# Designing a minibinder against a flavodoxin-like protein

The target is a flavodoxin-like domain-containing protein from Thermoplasmata.

Target sequence: MKVCIVYDSKYGNGKKCVEYLQHIIAAKKYDVEIFSVHETKPSSLPKADYYIFSSPTHIGSPTRKMKKFLRNLSVTKANYALMTTCIDFKTKALQKMEKILQNKGMIKASDGIKIKVNGMKGSLEESYKQKLEEFADKMFSTYPKDA

Starting binder sequence: PPTAEELRAMTVMEIIRYIVANFDQDKPNADDLRFLILATWIAAAKARANGDDPMAEMLRDKARDRERRLRQ

Structure prediction before any mutation:
């Protein structure tokens, strides 16, 4: 199984989450690569069985950079899951990313995850590693589908 | 909607929560966009006054983007 993680992060919270998630997925013996939206074009993403997109929440939304990345995504009909870091759990960031990906024909493989932060620079909620472990377990508990 | 005076009495997070709960930020009409610009600048000023420079920077970026959209 090959997993492609795409993230946006300015102050390091999202990057910490994505790096820990990469560690979990690699420990399951899956191939996993991480890509920053700041360093990667959407057309340059490798073919993968699963895509994970992560953005911080800015005023209830994903970042503009992540939205633009998703709108220009060349991949279709692949499984995805979503993550956001947020100060307030009433964020609409996951729903907004999901709408873009559904319009591109991507397949929602599992529910998205919200990781609480206490501010733009952190800290992450104490349970974030456990939440990421549960997220990964749910993501891979079902067989990937041809979609 | 809150006036500028009422917004200045709110915390940064109260202003953000009000915006998220009450507006379609993707397709605002012109009057809503004018309010969003005002509210976001006030929140940015309050974040800066609190010493929360990362929050103030994010809010200023949002406000400038909304101003660009209003000019179209």
């Amino acid at each position: 199984m090959k997993v492609c993680i795409v993230y946006d992060s300015k102050y390091g919270n999202g990057k910490k989450c994505v790096e820990y998630l990469q560690h979990i997925i690699a420990a399951k013996k899956y191939d996993v690569e991480i890509f920053s939206v700041h360093e990667t074009k959407p057309s340059s993403l490798p073919k993968a069985d699963y895509y994970i997109f992560s953005s911080p929440t800015h005023i209830g939304s994903p970042t503009r950079k992540m939205k633009k990345f998703l709108r220009n995504l060349s991949v279709t009909k692949a499984n995805y899951a979503l993550m956001t870091t947020c100060i307030d759990f009433k964020t609409k960031a996951l729903q907004k990313m999901e709408k873009i990906l559904q319009n591109k024909g991507m397949i929602k493989a599992s529910d998205g995850i919200k990781i609480k932060v206490n501010g733009m620079k952190g800290s992450l909620e104490e349970s974030y590693k456990q939440k990421l472990e549960e997220f990964a377990d749910k993501m891979f508990s079902t067989y990937p589908k041809d979609a | 909607p809150p006036t500028a005076e009422e917004l200045r009495a709110m915390t940064v997070m109260e202003i953000i929560r009000y915006i998220v709960a009450n507006f379609d930020q993707d397709k605002p009409n012109a009057d809503d966009l004018r309010f969003l610009i005002l509210a976001t600048w006030i929140a940015a000023a309050k974040a800066r006054a609190n010493g929360d420079d990362p929050m103030a920077e994010m809010l200023r970026d949002k406000a400038r983007d909304r101003e660009r959209r209003l000019r179209q």

All structures and binding effects described here are computed predictions, and none has been measured.

## Trial 1

The first replacement is glutamate 57 to alanine, in the binder's fourth helix. The glutamate forms a salt bridge with the target's Lys10 and a hydrogen bond with its Tyr11. The variant is predicted to keep about the same affinity, so the starting design remains the baseline. Alanine gives up both bonds and only grazes Tyr11. They apparently contribute little overall, perhaps because water competes for the same groups.

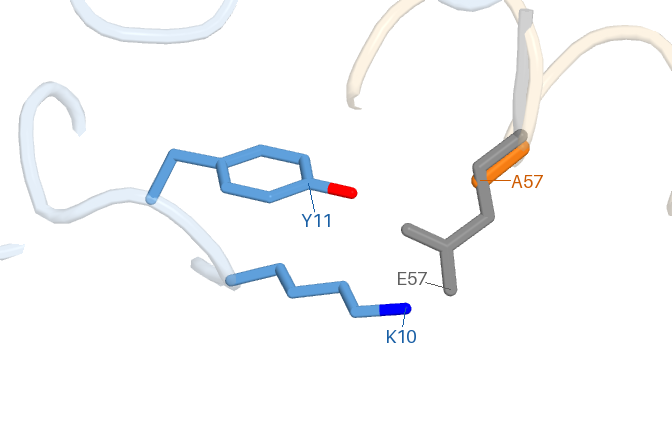
Glutamate 57 to alanine beside target Lys10 and Tyr11, with the old side chain gray, the new one orange and target residues blue. Each close-up shows one of several predicted models, with close polar atoms joined by dashes; the text counts only contacts that most of the models share.

## Trial 2

Next is leucine 59 to tryptophan, also in helix 4. The binder's Leu59 rests against a target loop residue that shares its number, Ile59. The predicted effect on affinity is strongly detrimental. The binder no longer settles reliably on the target, so there are no new contacts to read. An indole may simply be too large for this space.

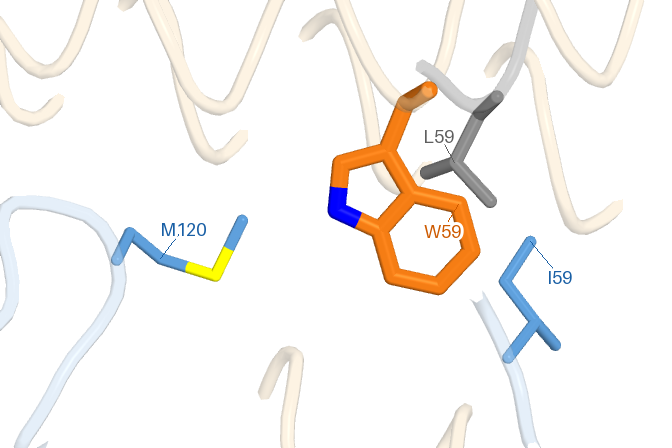
Leucine 59 to tryptophan, with target Ile59 and Met120.

## Trial 3

Glutamate 57 to lysine reverses the charge of the binder residue bonded to the target's Lys10 and Tyr11. The binding outlook is likely negative. The lysine finds no lasting partner. Since alanine is tolerated here, the cost probably comes from putting a positive charge near Lys10 rather than from losing the glutamate's bonds.

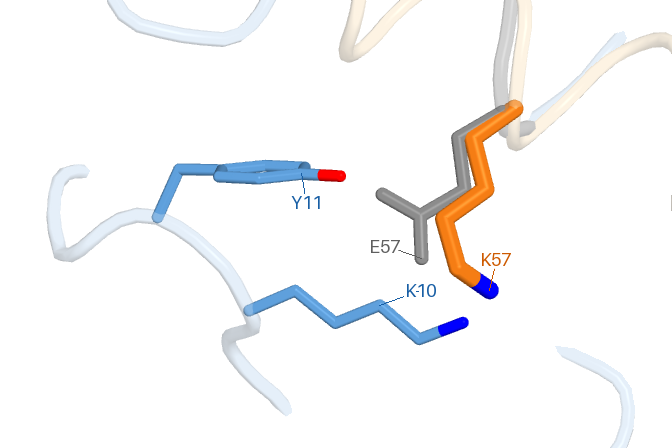
Glutamate 57 to lysine, with target Lys10 and Tyr11.

## Trial 4

Farther along helix 4, the replacement is aspartate 65 to histidine. The aspartate makes only glancing contact with the target's helical Arg64. The modelled complex is tighter, and this variant becomes the baseline. His65 lies against Arg64, and a ring plausibly offers the arginine's flat guanidinium group and long stem more surface than a short carboxylate does.

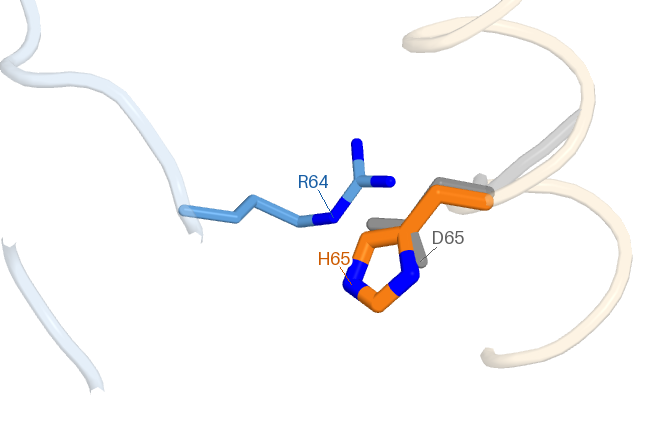
Aspartate 65 to histidine, with target Arg64.

## Trial 5

Proline 54 to lysine alters the beginning of helix 4, where the proline nestles against the target's Tyr11, Met120 and Lys121. The variant is expected to lose a great deal of affinity. No dependable arrangement of the complex emerges. A flexible, charged chain probably substitutes poorly for the compact ring, especially beside Lys121, and proline may also help start the helix.

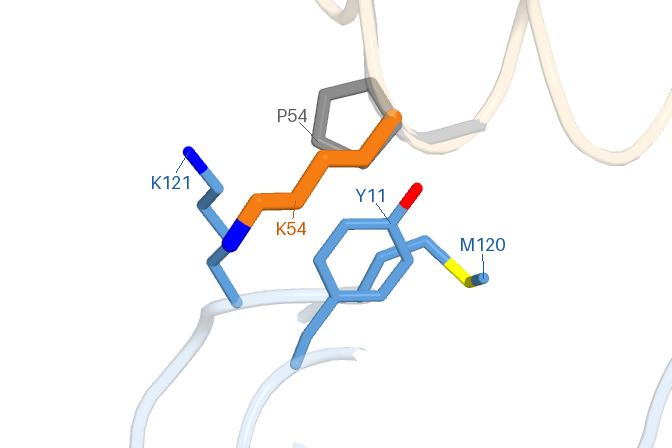
Proline 54 to lysine, superimposed on the baseline complex, with target Tyr11, Met120 and Lys121.

## Trial 6

In the binder's second helix, we try valine 20 to lysine. The valine contacts the target's Ile59, Gly60 and Lys92, and also makes a backbone hydrogen bond to Lys92. The computed effect on affinity is severely detrimental. Here too the binder's placement is uncertain. Lysine would bring length and positive charge to a close nonpolar contact next to another lysine, and either could be the trouble.

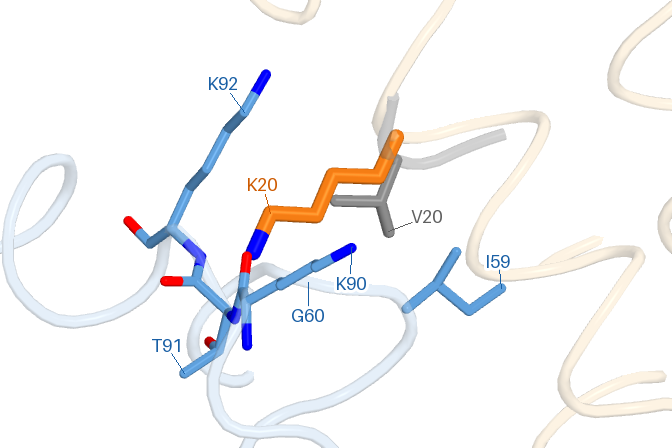
Valine 20 to lysine, superimposed on the baseline complex, with target Ile59, Gly60, Lys90, Thr91 and Lys92.

## Trial 7

One turn back along helix 2 comes arginine 17 to glutamate. The arginine lies along the target's Asp88 and forms a salt bridge with it. The predicted binding outlook is strongly negative. Glu17 puts one acid beside another, and the binder's Val20 loses both its contact with Gly60 and its hydrogen bond to Lys92. Repulsion seems to unsettle this whole stretch of helix.

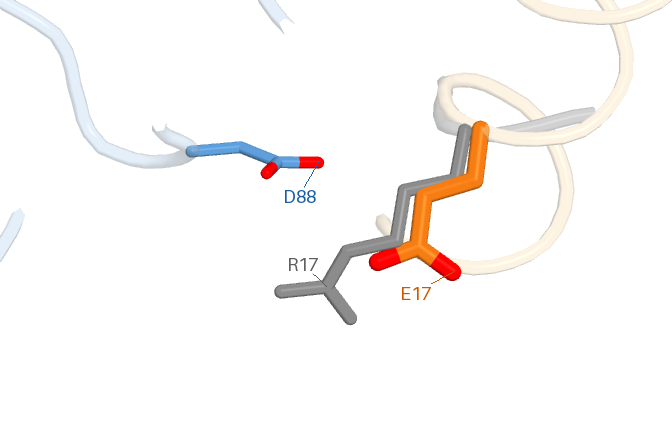
Arginine 17 to glutamate, with target Asp88.

## Trial 8

Histidine 65 to tyrosine changes the binder ring that lies against the target's Arg64. The resulting complex is likely about as tight as the baseline, which keeps its histidine. Tyr65 makes the same contact, suggesting that a flat face matters more here than the particular chemistry of imidazole.

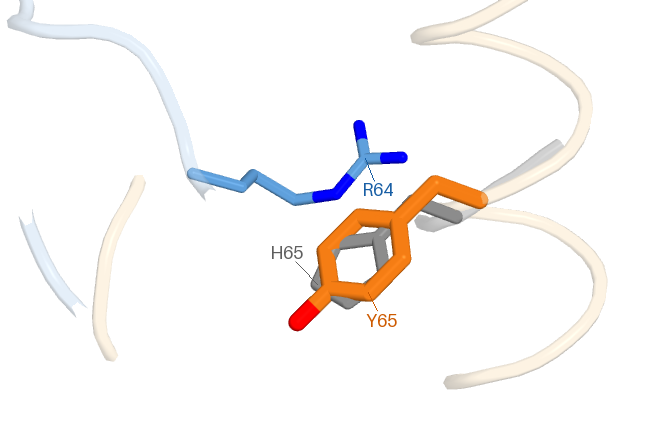
Histidine 65 to tyrosine, with target Arg64.

## Trial 9

Arginine 17 to tyrosine puts a neutral aromatic in place of the binder's salt bridge partner for target Asp88. The variant is predicted to lose much of its affinity. Its position on the target is too uncertain to interpret. Tyrosine carries no negative charge, so the loss suggests that arginine's pairing is valuable in itself, beyond merely avoiding repulsion.

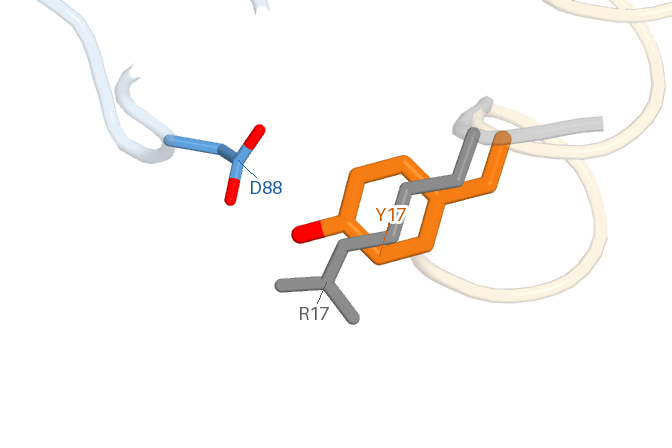
Arginine 17 to tyrosine, with target Asp88.

## Trial 10

Back in helix 4, the replacement is lysine 62 to histidine. The lysine runs alongside the target's His58 and Ile59. The expected effect on affinity is beneficial, and His62 joins His65 in the new baseline. The histidine touches the same two residues, so the contacts alone do not explain the gain. Its ring may fit His58 better, and shedding a positive charge may help near the target's Arg64.

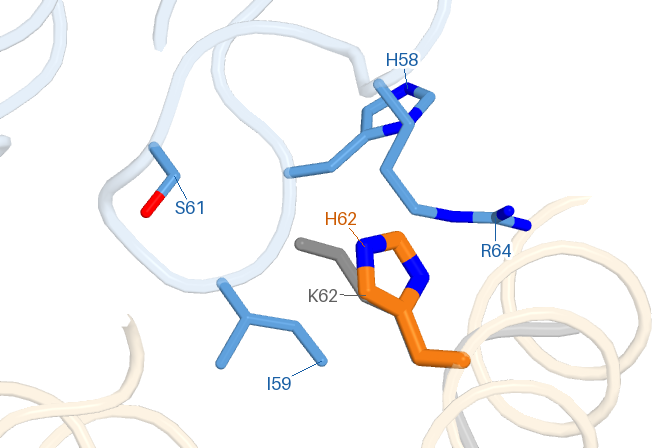
Lysine 62 to histidine, with target His58, Ile59, Ser61 and Arg64.

## Trial 11

Arginine 17 to tyrosine is now tried with His62 present, again removing the binder's salt bridge to target Asp88. The computed binding outlook is sharply negative. This time the contacts can be read: Tyr17 hydrogen bonds to Asp88 and leans on both it and Lys90, while the binder's Met13 parts from the target's Ile87. A neutral hydrogen bond appears to be a poor exchange for the charge pair.

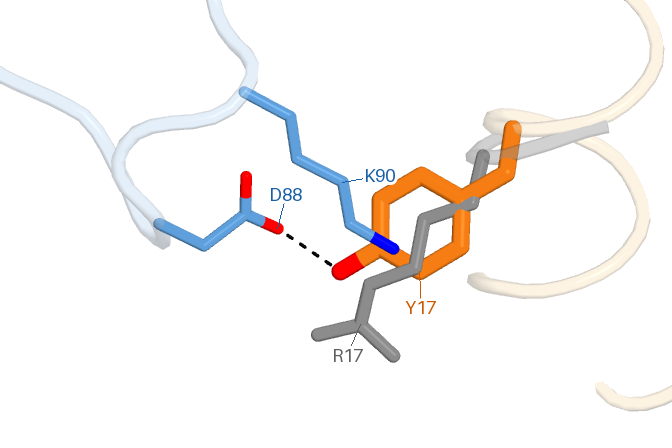
Arginine 17 to tyrosine, with target Asp88 and Lys90.

## Trial 12

Proline 54 to glutamine brings an uncharged polar chain to the binder position touching target Tyr11, Met120 and Lys121. The complex is likely looser than the baseline. Gln54 stays against Tyr11 and adds a backbone hydrogen bond to it, but leaves Met120 and Lys121, and the binder's Glu57 loses its own bond to Tyr11. With both glutamine and lysine faring worse, proline's compact shape looks important.

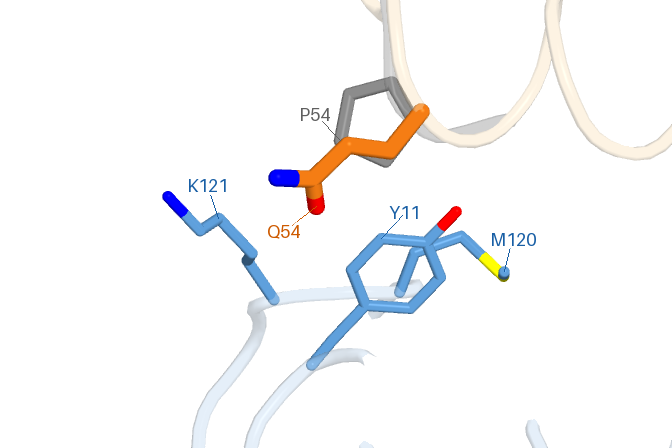
Proline 54 to glutamine, with target Tyr11, Met120 and Lys121.

## Trial 13

Histidine 65 to tryptophan enlarges the binder ring facing the target's Arg64. The variant is predicted to match the baseline in affinity, and histidine stays. Trp65 also rests on Arg64. Three different rings perform alike, so the position probably has room to spare, with little to gain from extra surface.

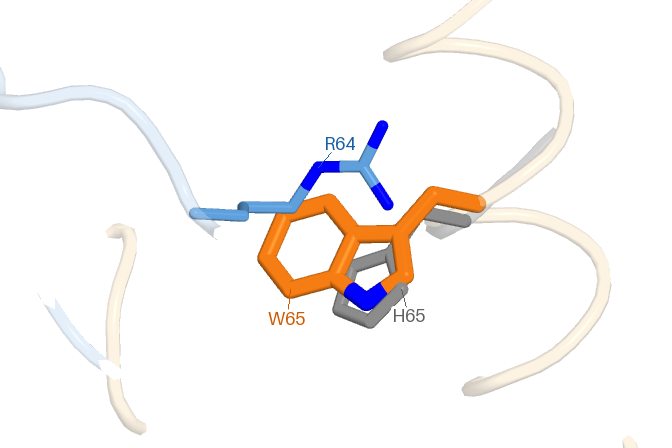
Histidine 65 to tryptophan, with target Arg64.

## Trial 14

Glutamine 25 to arginine falls in the binder loop after helix 2, where the glutamine hydrogen bonds to the backbone of target Ile59. The modelled effect on affinity is heavily detrimental. Arg25 makes no consistent contact, and the binder's Asp26 loses its salt bridges to the target's Lys67 and Lys96, although Asp24 picks up Lys96. The glutamine's bond may be what holds this loop in register.

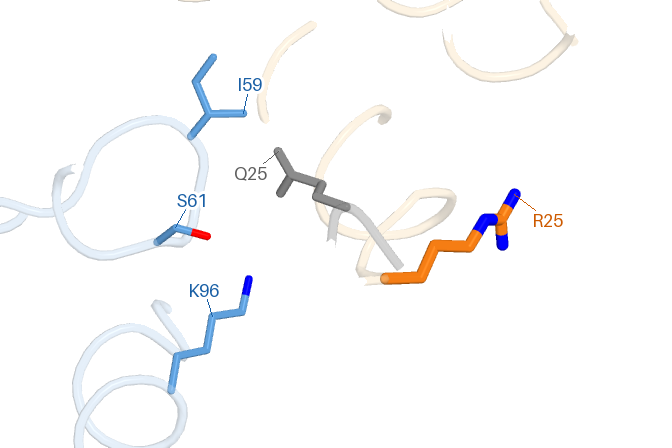
Glutamine 25 to arginine, with target Ile59, Ser61 and Lys96.

## Trial 15

Leucine 59 to arginine puts a charge where the binder meets the target's nonpolar Ile59. The predicted binding outlook is very unfavorable. The binder docks differently, with Arg59 forming a salt bridge to target Asp137 and sitting near the like charge of Lys28. The original site probably cannot house so long and polar a group, and the new salt bridge does not compensate.

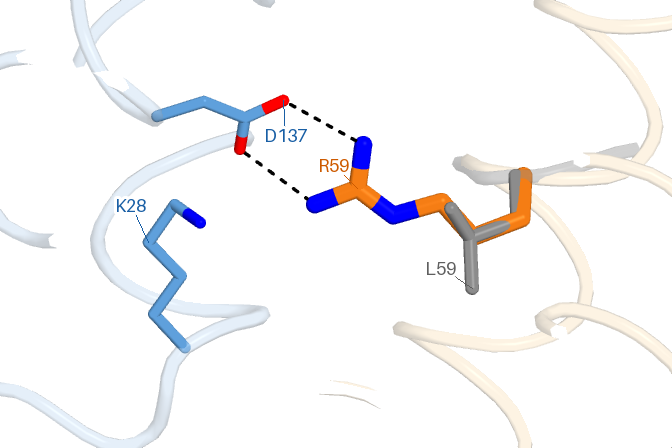
Leucine 59 to arginine, with the baseline binder superimposed on the variant, and target Lys28 and Asp137.

## Trial 16

Methionine 55 to phenylalanine changes a helix 4 residue that leans on the target's Met120. The complex is expected to be much looser than the baseline. Phe55 still reaches Met120, but the binder's Glu57 loses its bonds to Lys10 and Tyr11. Those bonds seemed dispensable in trial 1, so their loss is more likely a symptom, perhaps of a rigid ring displacing this end of the helix.

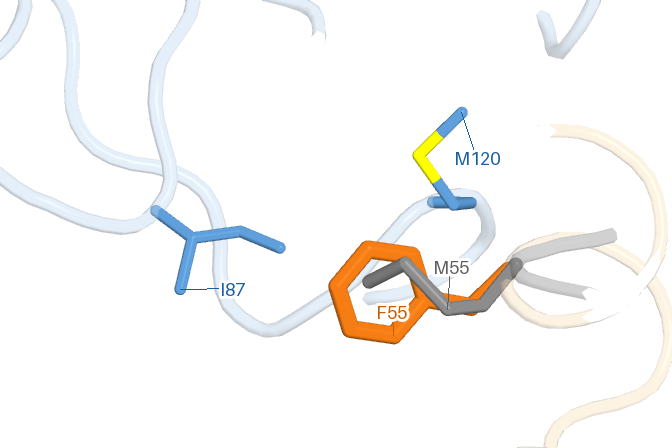
Methionine 55 to phenylalanine, with target Ile87 and Met120.

## Trial 17

Glutamine 25 to isoleucine places a hydrophobic side chain where the binder hydrogen bonds to the backbone of target Ile59. The variant is predicted to suffer a large drop in affinity. Ile25 does touch Ile59, but its side chain cannot make that bond. Together with the arginine result, this suggests a need for a polar group of just the right reach.

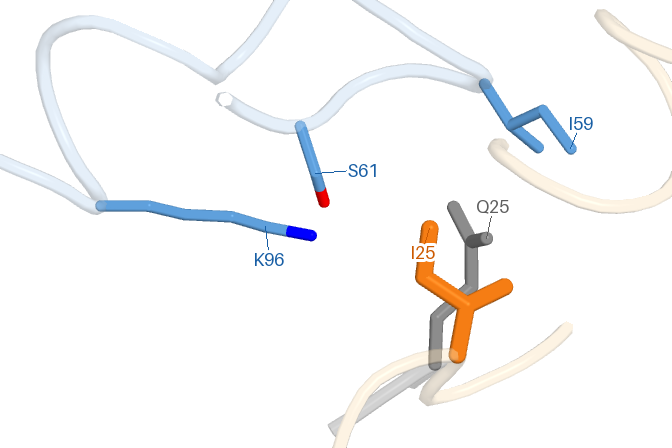
Glutamine 25 to isoleucine, with target Ile59, Ser61 and Lys96.

## Trial 18

Leucine 59 to alanine trims the binder side chain that rests on target Ile59. No appreciable effect on affinity is expected, and the baseline keeps its leucine. Ala59 has no persistent contact with the target, so leucine's contact seems to add little. The losses with tryptophan and arginine therefore probably reflect the bulk or charge they introduce.

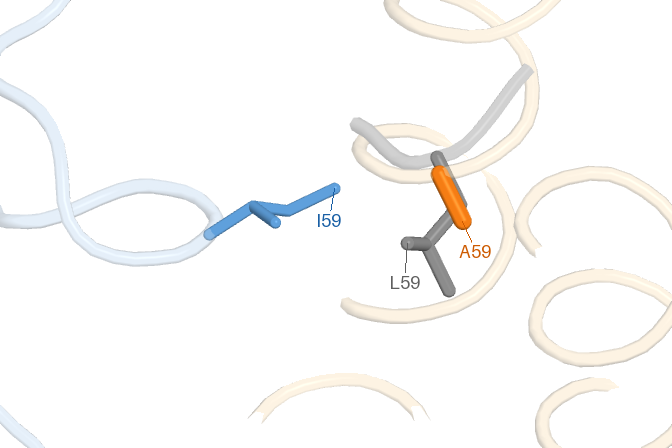
Leucine 59 to alanine, with target Ile59.

## Trial 19

Histidine 62 to leucine puts a branched aliphatic chain in place of the binder ring touching target His58 and Ile59. The computed binding outlook is markedly negative. Leu62 keeps Ile59 but loses His58. Lysine and histidine both reach the pair, so contact with His58 seems necessary, with histidine apparently the better fit.

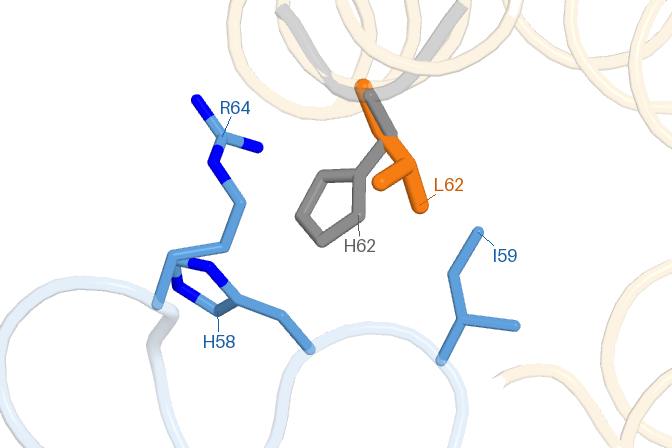
Histidine 62 to leucine, with target His58, Ile59 and Arg64.

## The resulting design

The best design is the baseline from trial 10, carrying aspartate 65 to histidine and lysine 62 to histidine. It is predicted to bind far better than the starting binder, and its interface is modelled with confidence.

Final binder sequence: PPTAEELRAMTVMEIIRYIVANFDQDKPNADDLRFLILATWIAAAKARANGDDPMAEMLRDHARHRERRLRQ

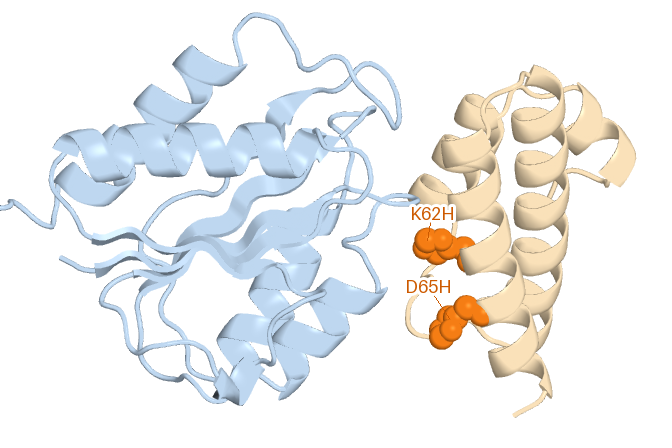
The whole final complex, with the target pale blue, the binder pale orange and the side chains that differ from the start as orange spheres.

## What this target wants from a binder

The interface centers on the target loop holding His58, Ile59 and Gly60. The binder's Ile16, Ile19, Val20, Met58 and Leu59 gather around Ile59, while Met13 covers Ile87, though of these only Val20 and Leu59 are tested.

The predictions favor keeping valine at binder position 20, arginine at 17 to pair with target Asp88, and glutamine at 25 to bond with the backbone of Ile59. Along helix 4, they favor compact proline at 54 and flexible methionine at 55 against Met120, histidine at 62 against His58 and Ile59, and a ring at 65 against Arg64, where histidine, tyrosine and tryptophan serve equally. Positions 57 and 59 both tolerate alanine.

The predictions disfavor lysine or arginine at 20, 25, 54, 57 and 59, on a target face already rich in basic residues, and an acid or tyrosine at 17. They also argue against large rings at 55 and 59, glutamine at 54, and purely hydrophobic substitutes at 25 and 62.